Biochemist: This site on methylmalonyl-CoA epimerase mixes greasy side chains with histidines, a tyrosine and charged groups. How does a nanobody cover the hydrophobic parts without stranding polar groups away from water?

The target sequence is: MTIDHVAIVVKDLDATLRFYTETLGFTELYREVIYDQGVEAVGLKAGDSSVELLLPLNETSPVARYRGDAATKLHHTAYRVADIEAALRALKEKGVALIDERPRRGAHGNLIAFLHPKSTGGVLIELCQPSRTRSPE

The starting nanobody is: QVQLQESGGGLVQSGGSLRLSCAASRNIFSFDEIGWYRQAPGNQRELVASIVKAILKYYVDSVKGRFTISRDIAENTVYLQMNSLNPEDTAVYYCKGEVWEYGTLHEYWGKGTQVTVSS

Predicted complex (target, then binder):
């Protein structure tokens, strides 16, 4: 199990993206609108992991209101698993509270599921199973 | 000074419905988690339903499909719609909000509202 990404809600995507790409030297991996979550997601390569910037599609969305007036706000961490259904079963047997007992669709056809923060000490944790077929970068 | 005020409790027959409201004194979307706990006589408080990081909804197994958590931006209020109630749902229902600041958990509780389901 490795870190897949860290997700950060942003206010000004262009300014934040410029800082990460031009100042920190990260490269853009993907960009996708996720309508179910009301955000545009931009993934930035960080070794085998990514920093995922989330721009709310409008300021009335729940994610925009969560961020509030801050320039950025950390939202969740995600960890890569080989078999998400097996991982969820094992965690449930260990008494971990699950927001998602079964996987849902995430970005790029990935399967994802969230753990409830009451089991993690307050961190929103995502499990992420990569799509079976990955395009070369 | 965060304040949470519950309302909507009462007596209802088995199979009936109730809607609980929790009015908040701060932006309800700013909570890392906000939702509902309940406590039946002789039991500990248990989480019933919540909204996590403003977008994810969670329900305990015993209420899935029967209870729905929702929000109203204009009223700055969180709701719990409780359908198909049965006597095991009888409890005091509490609104709870959580905020994490620099590794410290801050918890805010309402005073509770009684829900009684008769057979």
């Amino acid at each position: 199990m490795t870190i897949d990404h860290v997700a950060i809600v942003v206010k000004d995507l262009d300014a934040t993206l410029r800082f990460y790409t031009e100042t920190l030297g990260f490269t853009e991996l993907y960009r996708e609108v996720i309508y179910d979550q009301g955000v545009e997601a931009v993934g930035l390569k960080a070794g085998d992991s990514s920093v995922e910037l989330l721009l709310p599609l409008n300021e009335t969305s729940p994610v925009a209101r969560y961020r509030g007036d801050a320039a950025t706000k950390l939202h969740h961490t995600a960890y890569r698993v080989a078999d998400i259904e097996a991982a969820l079963r094992a965690l449930k047997e260990k008494g971990v509270a699950l927001i998602d007992e079964r996987p849902r669709r995430g970005a790029h056809g990935n399967l994802i599921a969230f753990l409830h923060p009451k089991s993690t000490g307050g961190v929103l944790i995502e499990l992420c199973q990569p799509s079976r077929t990955r395009s070369p970068e | 000074q965060v304040q949470l005020q519950e309302s909507g409790g009462g007596l209802v027959q088995s199979g009936g419905s109730l809607r609980l409201s929790c009015a908040a004194s701060r932006n309800i979307f700013s909570f890392d988690e906000i939702g509902w706990y309940r406590q039946a006589p002789g039991n500990q408080r248990e989480l019933v339903a919540s909204i996590v990081k403003a977008i994810l909804k969670y329900y305990v197994d015993s209420v899935k499909g029967r209870f729905t958590i929702s929000r109203d931006i204009a009223e700055n209020t969180v709701y719990l719609q409780m359908n198909s109630l049965n006597p095991e749902d009888t409890a005091v229902y509490y609104c709870k909000g959580e905020v994490w600041e620099y590794g410290t958990l801050h918890e805010y509780w309402g005073k509770g509202t009684q829900v009684t389901v008769s057979s």

Structural biologist: Every structure and outcome here comes from a model that predicts and scores the interface, with no experimental check. Numbering is sequential along each chain and follows no antibody scheme. Each trial edits the baseline, the best design so far.

Biochemist: What does Asn27Leu + Leu56Phe do to the binder?

Structural biologist: Predicted binding is sharply reduced. Asn27 in CDR1 only grazes target Arg65, whereas Leu56 in CDR2 nestles against target Ile99, Phe114 and Leu124. The variant cannot be placed reliably. A ring may crowd that patch, but the edits cannot be judged separately.

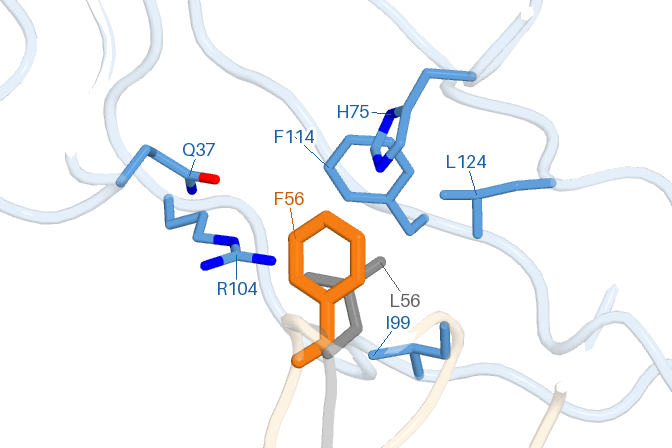
Leu56Phe, old side chain gray and new orange, with target residues including Ile99, Phe114 and Leu124 in blue. These views use one predicted model apiece and draw its polar contacts as dashes; a bond that most other predictions lack is treated as absent in the text.

Biochemist: And Ser50Arg in CDR2?

Structural biologist: It is far inferior by the score. Serine hydrogen-bonds to target His116, and with arginine no convincing complex emerges. A long cation probably cannot fit where the small hydroxyl sits.

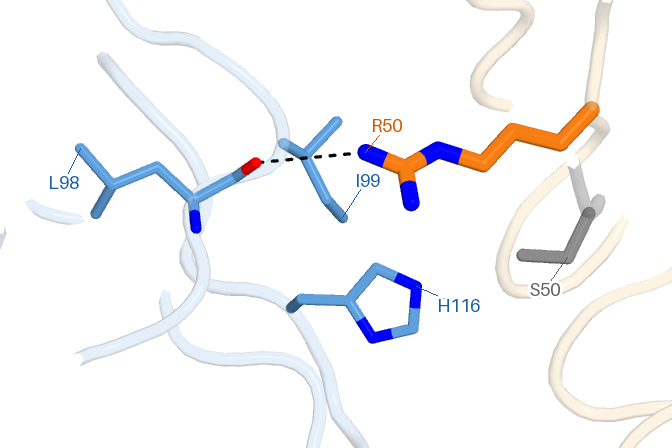
Ser50Arg beside target Leu98, Ile99 and His116.

Biochemist: What about Phe29Asp in CDR1?

Structural biologist: Predicted binding is essentially unchanged, so phenylalanine stays. Its ring rests on target Pro62 and Arg65. Aspartate gives up the proline but keeps contact with the arginine and forms a salt bridge to it, apparently an even trade.

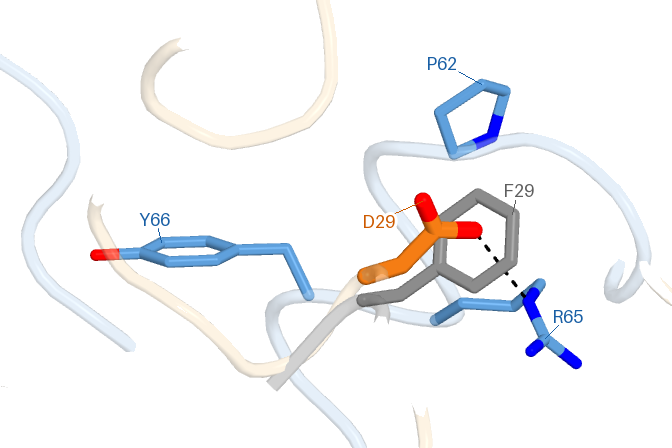
Phe29Asp with target Pro62, Arg65 and Tyr66.

Biochemist: How does Phe31Ser, in the same loop, fare?

Structural biologist: It is predicted to be harmless, though it is not kept. Either side chain merely brushes target Tyr66. Binder Phe29 loses its packing on target Pro62 and Arg65, while binder Ile73 gains contacts there and binder Ser30 bonds to target Lys73, perhaps compensating.

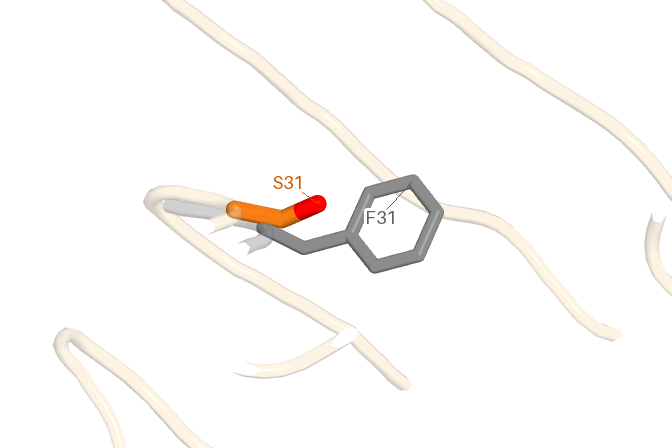
Phe31Ser, with no target residue near enough to draw.

Biochemist: What happens with Trp100Arg in CDR3?

Structural biologist: Computed binding goes up, and this becomes the baseline. Tryptophan lies against target Gly121 and Gly122, which arginine hardly reaches at this stage. The contacts do not explain the gain.

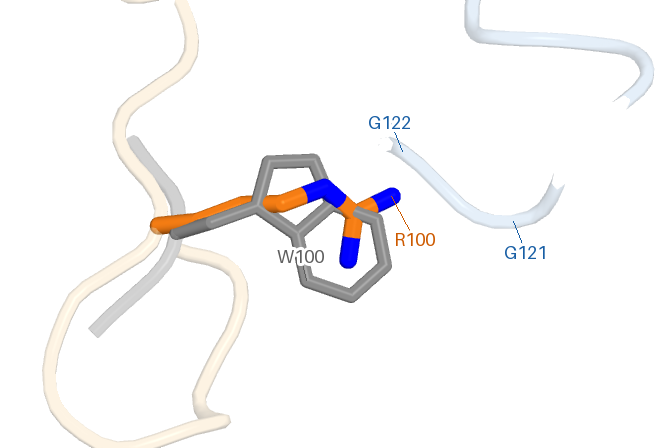
Trp100Arg near target Gly121 and Gly122.

Biochemist: And Phe29Tyr + Ala54Thr?

Structural biologist: The pair is much less likely to bind, by the model. In the baseline, Phe29 touches target Pro62 and Arg65, and Ala54 in CDR2 tucks against target Pro62 and Tyr66. The variant has no dependable placement. Branched threonine may be too bulky, although tyrosine's added hydroxyl could also matter.

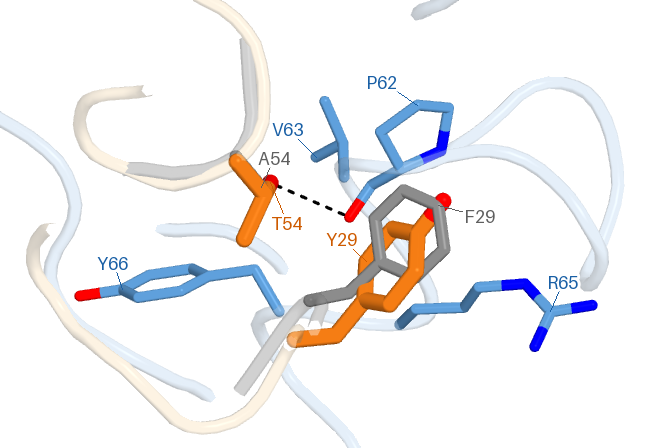
Phe29Tyr + Ala54Thr with target Pro62, Val63, Arg65 and Tyr66.

Biochemist: What does Phe31Leu + Ala54Lys give?

Structural biologist: Computed binding goes down steeply, again without a trustworthy complex. Phe31 only skims target Tyr66 and tolerates serine, so suspicion falls on lysine replacing the methyl against target Pro62 and Tyr66. Both trials enlarging Ala54 suggest a tight space, but neither isolates it.

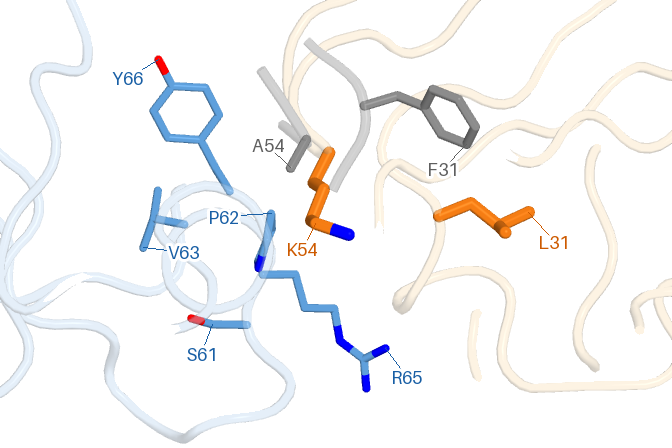
Phe31Leu + Ala54Lys with target residues including Pro62 and Tyr66.

Biochemist: What about Lys53Ala in CDR2?

Structural biologist: It is level with the baseline by the score and is not adopted. Lysine lies along target Tyr66, His75 and Leu124, with a hydrogen bond to Tyr66 and a backbone-mediated one to His75. Alanine retains only the packing on those two rings, while binder Val52 picks up target Leu124. The hydrogen bonds seem to bring little net benefit.

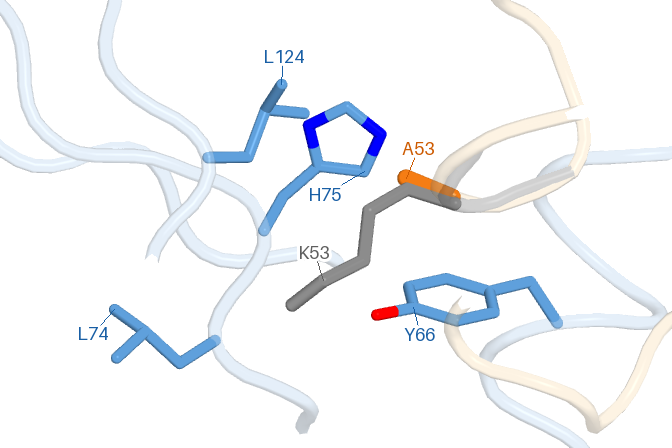
Lys53Ala among target Tyr66, Leu74, His75 and Leu124.

Biochemist: And Leu56Lys?

Structural biologist: It is predicted to be very harmful. Leucine covers target Ile99, Phe114 and Leu124, and with lysine the model settles on no clear arrangement. Burying a charge there is probably costly. Taken with the phenylalanine trial, this suggests that both leucine's greasiness and its shape matter.

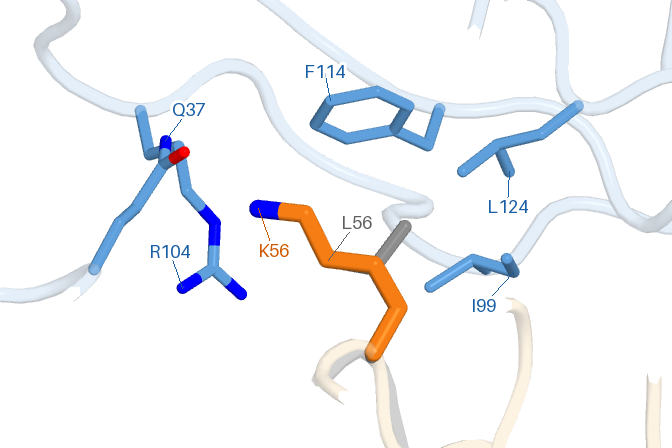
Leu56Lys with target residues including Ile99, Phe114 and Leu124.

Biochemist: How does Glu98Met in CDR3 do?

Structural biologist: Predicted binding is improved, and the edit joins Arg100 in the baseline. Glutamate has no lasting contact, whereas methionine reaches target Pro117 and Gly122. Binder Glu33 and Val52 also gain packing on target His116, and Val52 on target Leu124. A flexible, nonpolar chain plausibly suits this proline and glycine surface better than a carboxylate.

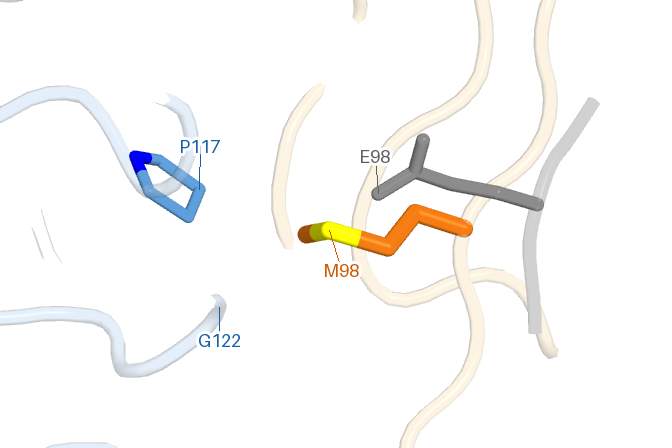
Glu98Met beside target Pro117 and Gly122.

Biochemist: What does Lys53Ala do on this baseline?

Structural biologist: Here it is superior by the score and is carried forward. Alanine again keeps the packing on target Tyr66 and His75, shedding lysine's hydrogen bonds and its contact with target Leu124. Binder Ser30 gains a backbone hydrogen bond to target Lys73. Only Glu98Met distinguishes the two backgrounds, so an edit's value can depend on another loop.

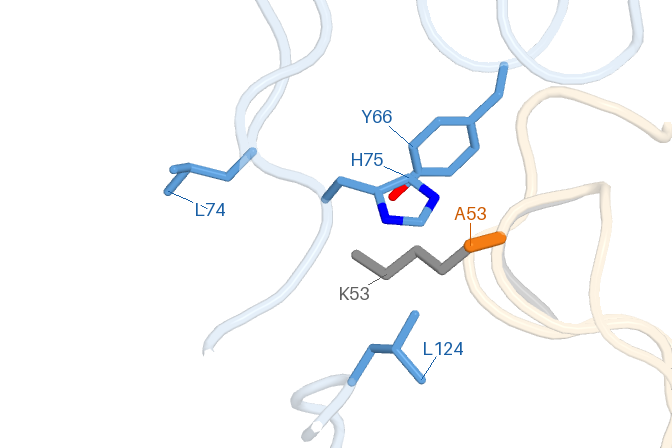
Lys53Ala with target Tyr66, Leu74, His75 and Leu124.

Biochemist: And Asp32Ala in CDR1?

Structural biologist: Predicted binding is greatly reduced. Aspartate hydrogen-bonds to target Tyr66, while alanine just grazes target Pro117 and Gly122. Binder Ala53 also loses target Tyr66, and binder Leu47 loses target Lys118. New contacts with target His75 and Gly121 evidently do not compensate.

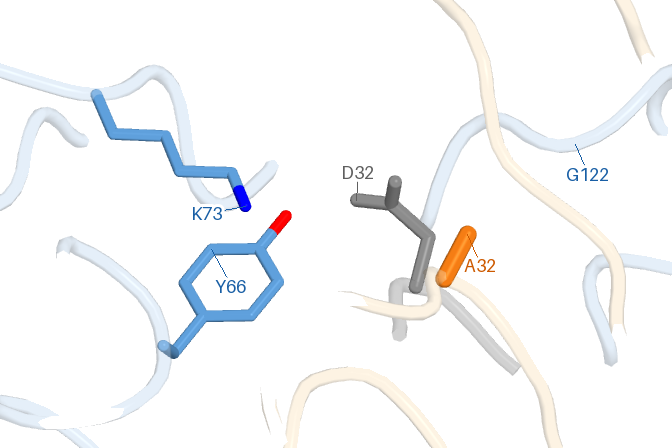
Asp32Ala near target Tyr66, Lys73 and Gly122.

Biochemist: What about Ser30Asp, nearby?

Structural biologist: By the model, that design is far less likely to bind. The backbone hydrogen bond to target Lys73 survives, and binder Glu33 even gains a bond to target His116, so the contacts leave the drop unexplained.

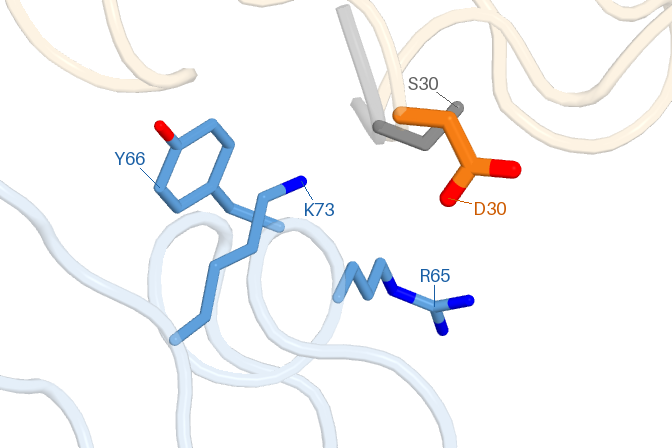
Ser30Asp with target Arg65, Tyr66 and Lys73.

Biochemist: How does Asp32Ser fare?

Structural biologist: Computed binding goes down a long way. Serine bonds to the backbone of target Gly122 instead of to Tyr66, and binder Met98 loses its packing on that glycine. The contacts gained elsewhere with alanine reappear. Together, the two substitutions suggest that the carboxylate's bond to the tyrosine helps seat the binder.

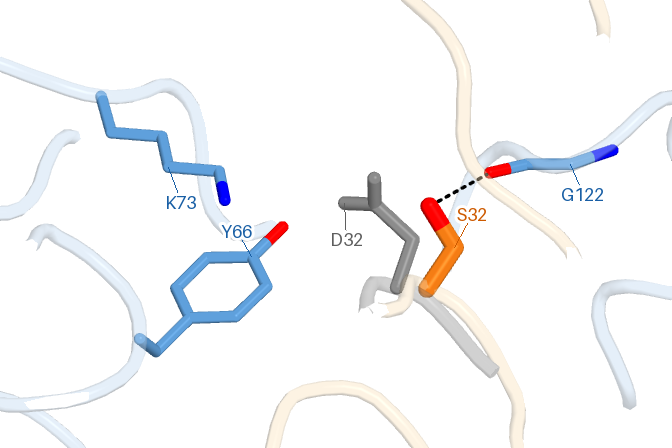
Asp32Ser beside target Tyr66, Lys73 and Gly122.

Biochemist: And Lys57Leu in CDR2?

Structural biologist: Computed binding holds about steady, and lysine remains. Both residues scarcely meet target Ile99, so the added hydrophobic surface presumably has little to cover.

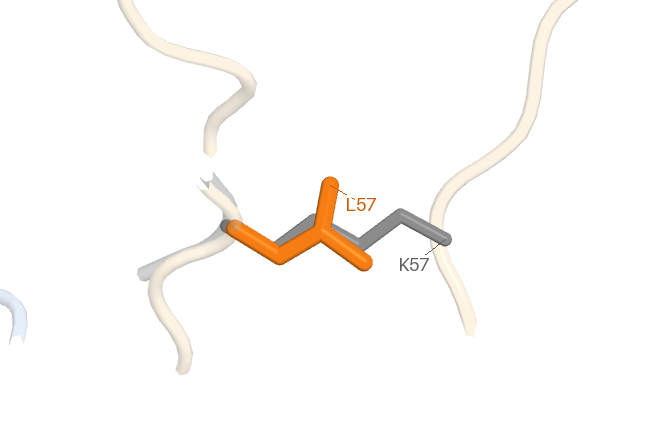
Lys57Leu, with no target residue within drawing range.

Biochemist: What does Ala53Arg do?

Structural biologist: It is inferior by the score, so alanine stays. Arginine keeps the packing on target Tyr66 and His75, adds Leu124, and hydrogen-bonds to Tyr66 and the backbones of His75 and Gly122. However, binder Met98 loses that glycine. With Met98 present, a long cation here, whether lysine or arginine, may cost more in crowding and lost hydration than its bonds repay.

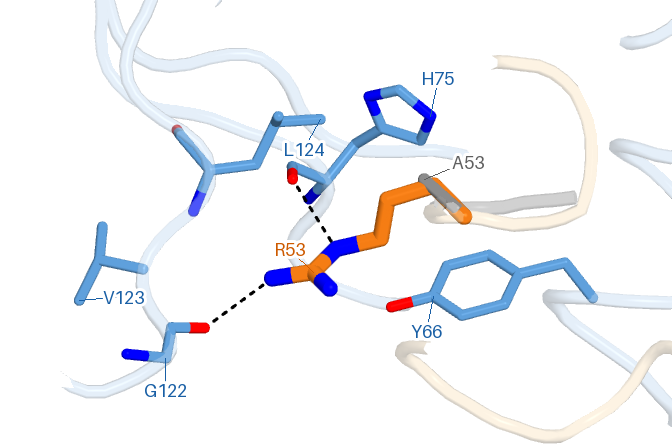
Ala53Arg with target residues including Tyr66, His75, Gly122 and Leu124.

Biochemist: And Ile55Thr + Tyr102Gly?

Structural biologist: The pair is predicted to be helpful and enters the baseline. Ile55 in CDR2 leans on target Val63, whereas threonine only brushes target Pro62 and Val63. Binder position 102, in CDR3, has no persistent contact before or after. The contacts offer no clear reason, and neither edit can take the credit alone.

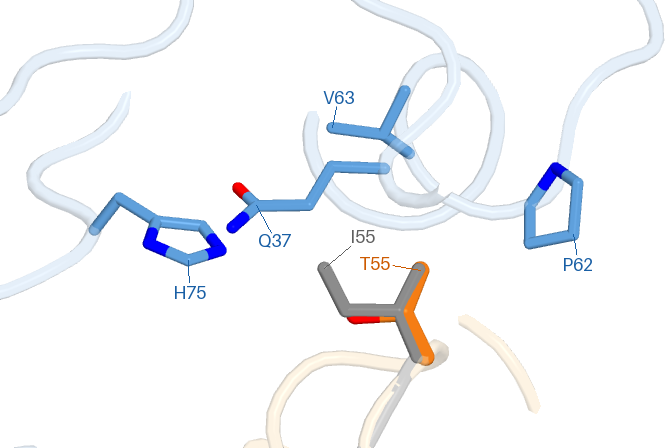
Ile55Thr with target Gln37, Pro62, Val63 and His75.

Biochemist: Which design is best overall?

Structural biologist: The one carrying Lys53Ala + Ile55Thr + Glu98Met + Trp100Arg + Tyr102Gly. It is far superior to the start by the score, with a confidently predicted interface in which binder Arg100 now hydrogen-bonds to the backbone of target Gly122.

Its sequence is: QVQLQESGGGLVQSGGSLRLSCAASRNIFSFDEIGWYRQAPGNQRELVASIVAATLKYYVDSVKGRFTISRDIAENTVYLQMNSLNPEDTAVYYCKGMVREGGTLHEYWGKGTQVTVSS

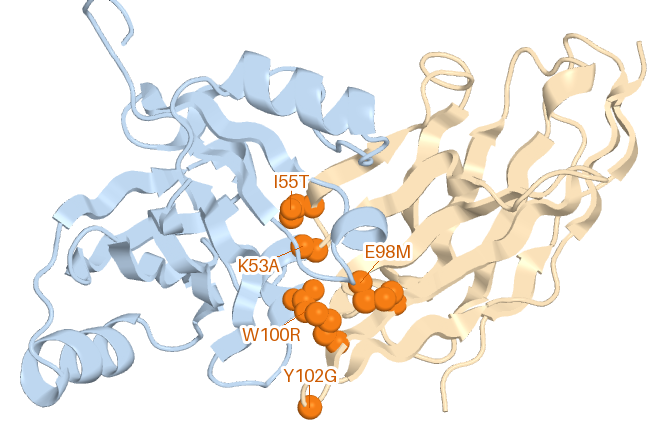
The whole final complex, target pale blue and binder pale orange, with side chains that differ from the start as orange spheres.

Biochemist: So what does this target want from a binder?

Structural biologist: The predictions favor an aliphatic Leu56 on target Ile99, Phe114 and Leu124, a small polar Ser50 at target His116, and the Asp32 carboxylate at target Tyr66. Binder Val52 and Tyr58 add packing, though no trial tests them. In CDR3, nonpolar Met98 and basic Arg100 are favored near target Gly122. With that methionine in place, a small Ala53 is preferred against target Tyr66 and His75, and binder Ala54 probably needs to stay small too. Binder Thr55 and Gly102 are supported only as a pair, while positions 29, 31 and 57 each tolerate the single edit tried.

The predictions disfavor long cations at binder positions 50 and 56, aspartate at 30, and losing the aspartate at 32. As position 53 shows, extra hydrogen bonds alone are no assurance of better predicted binding.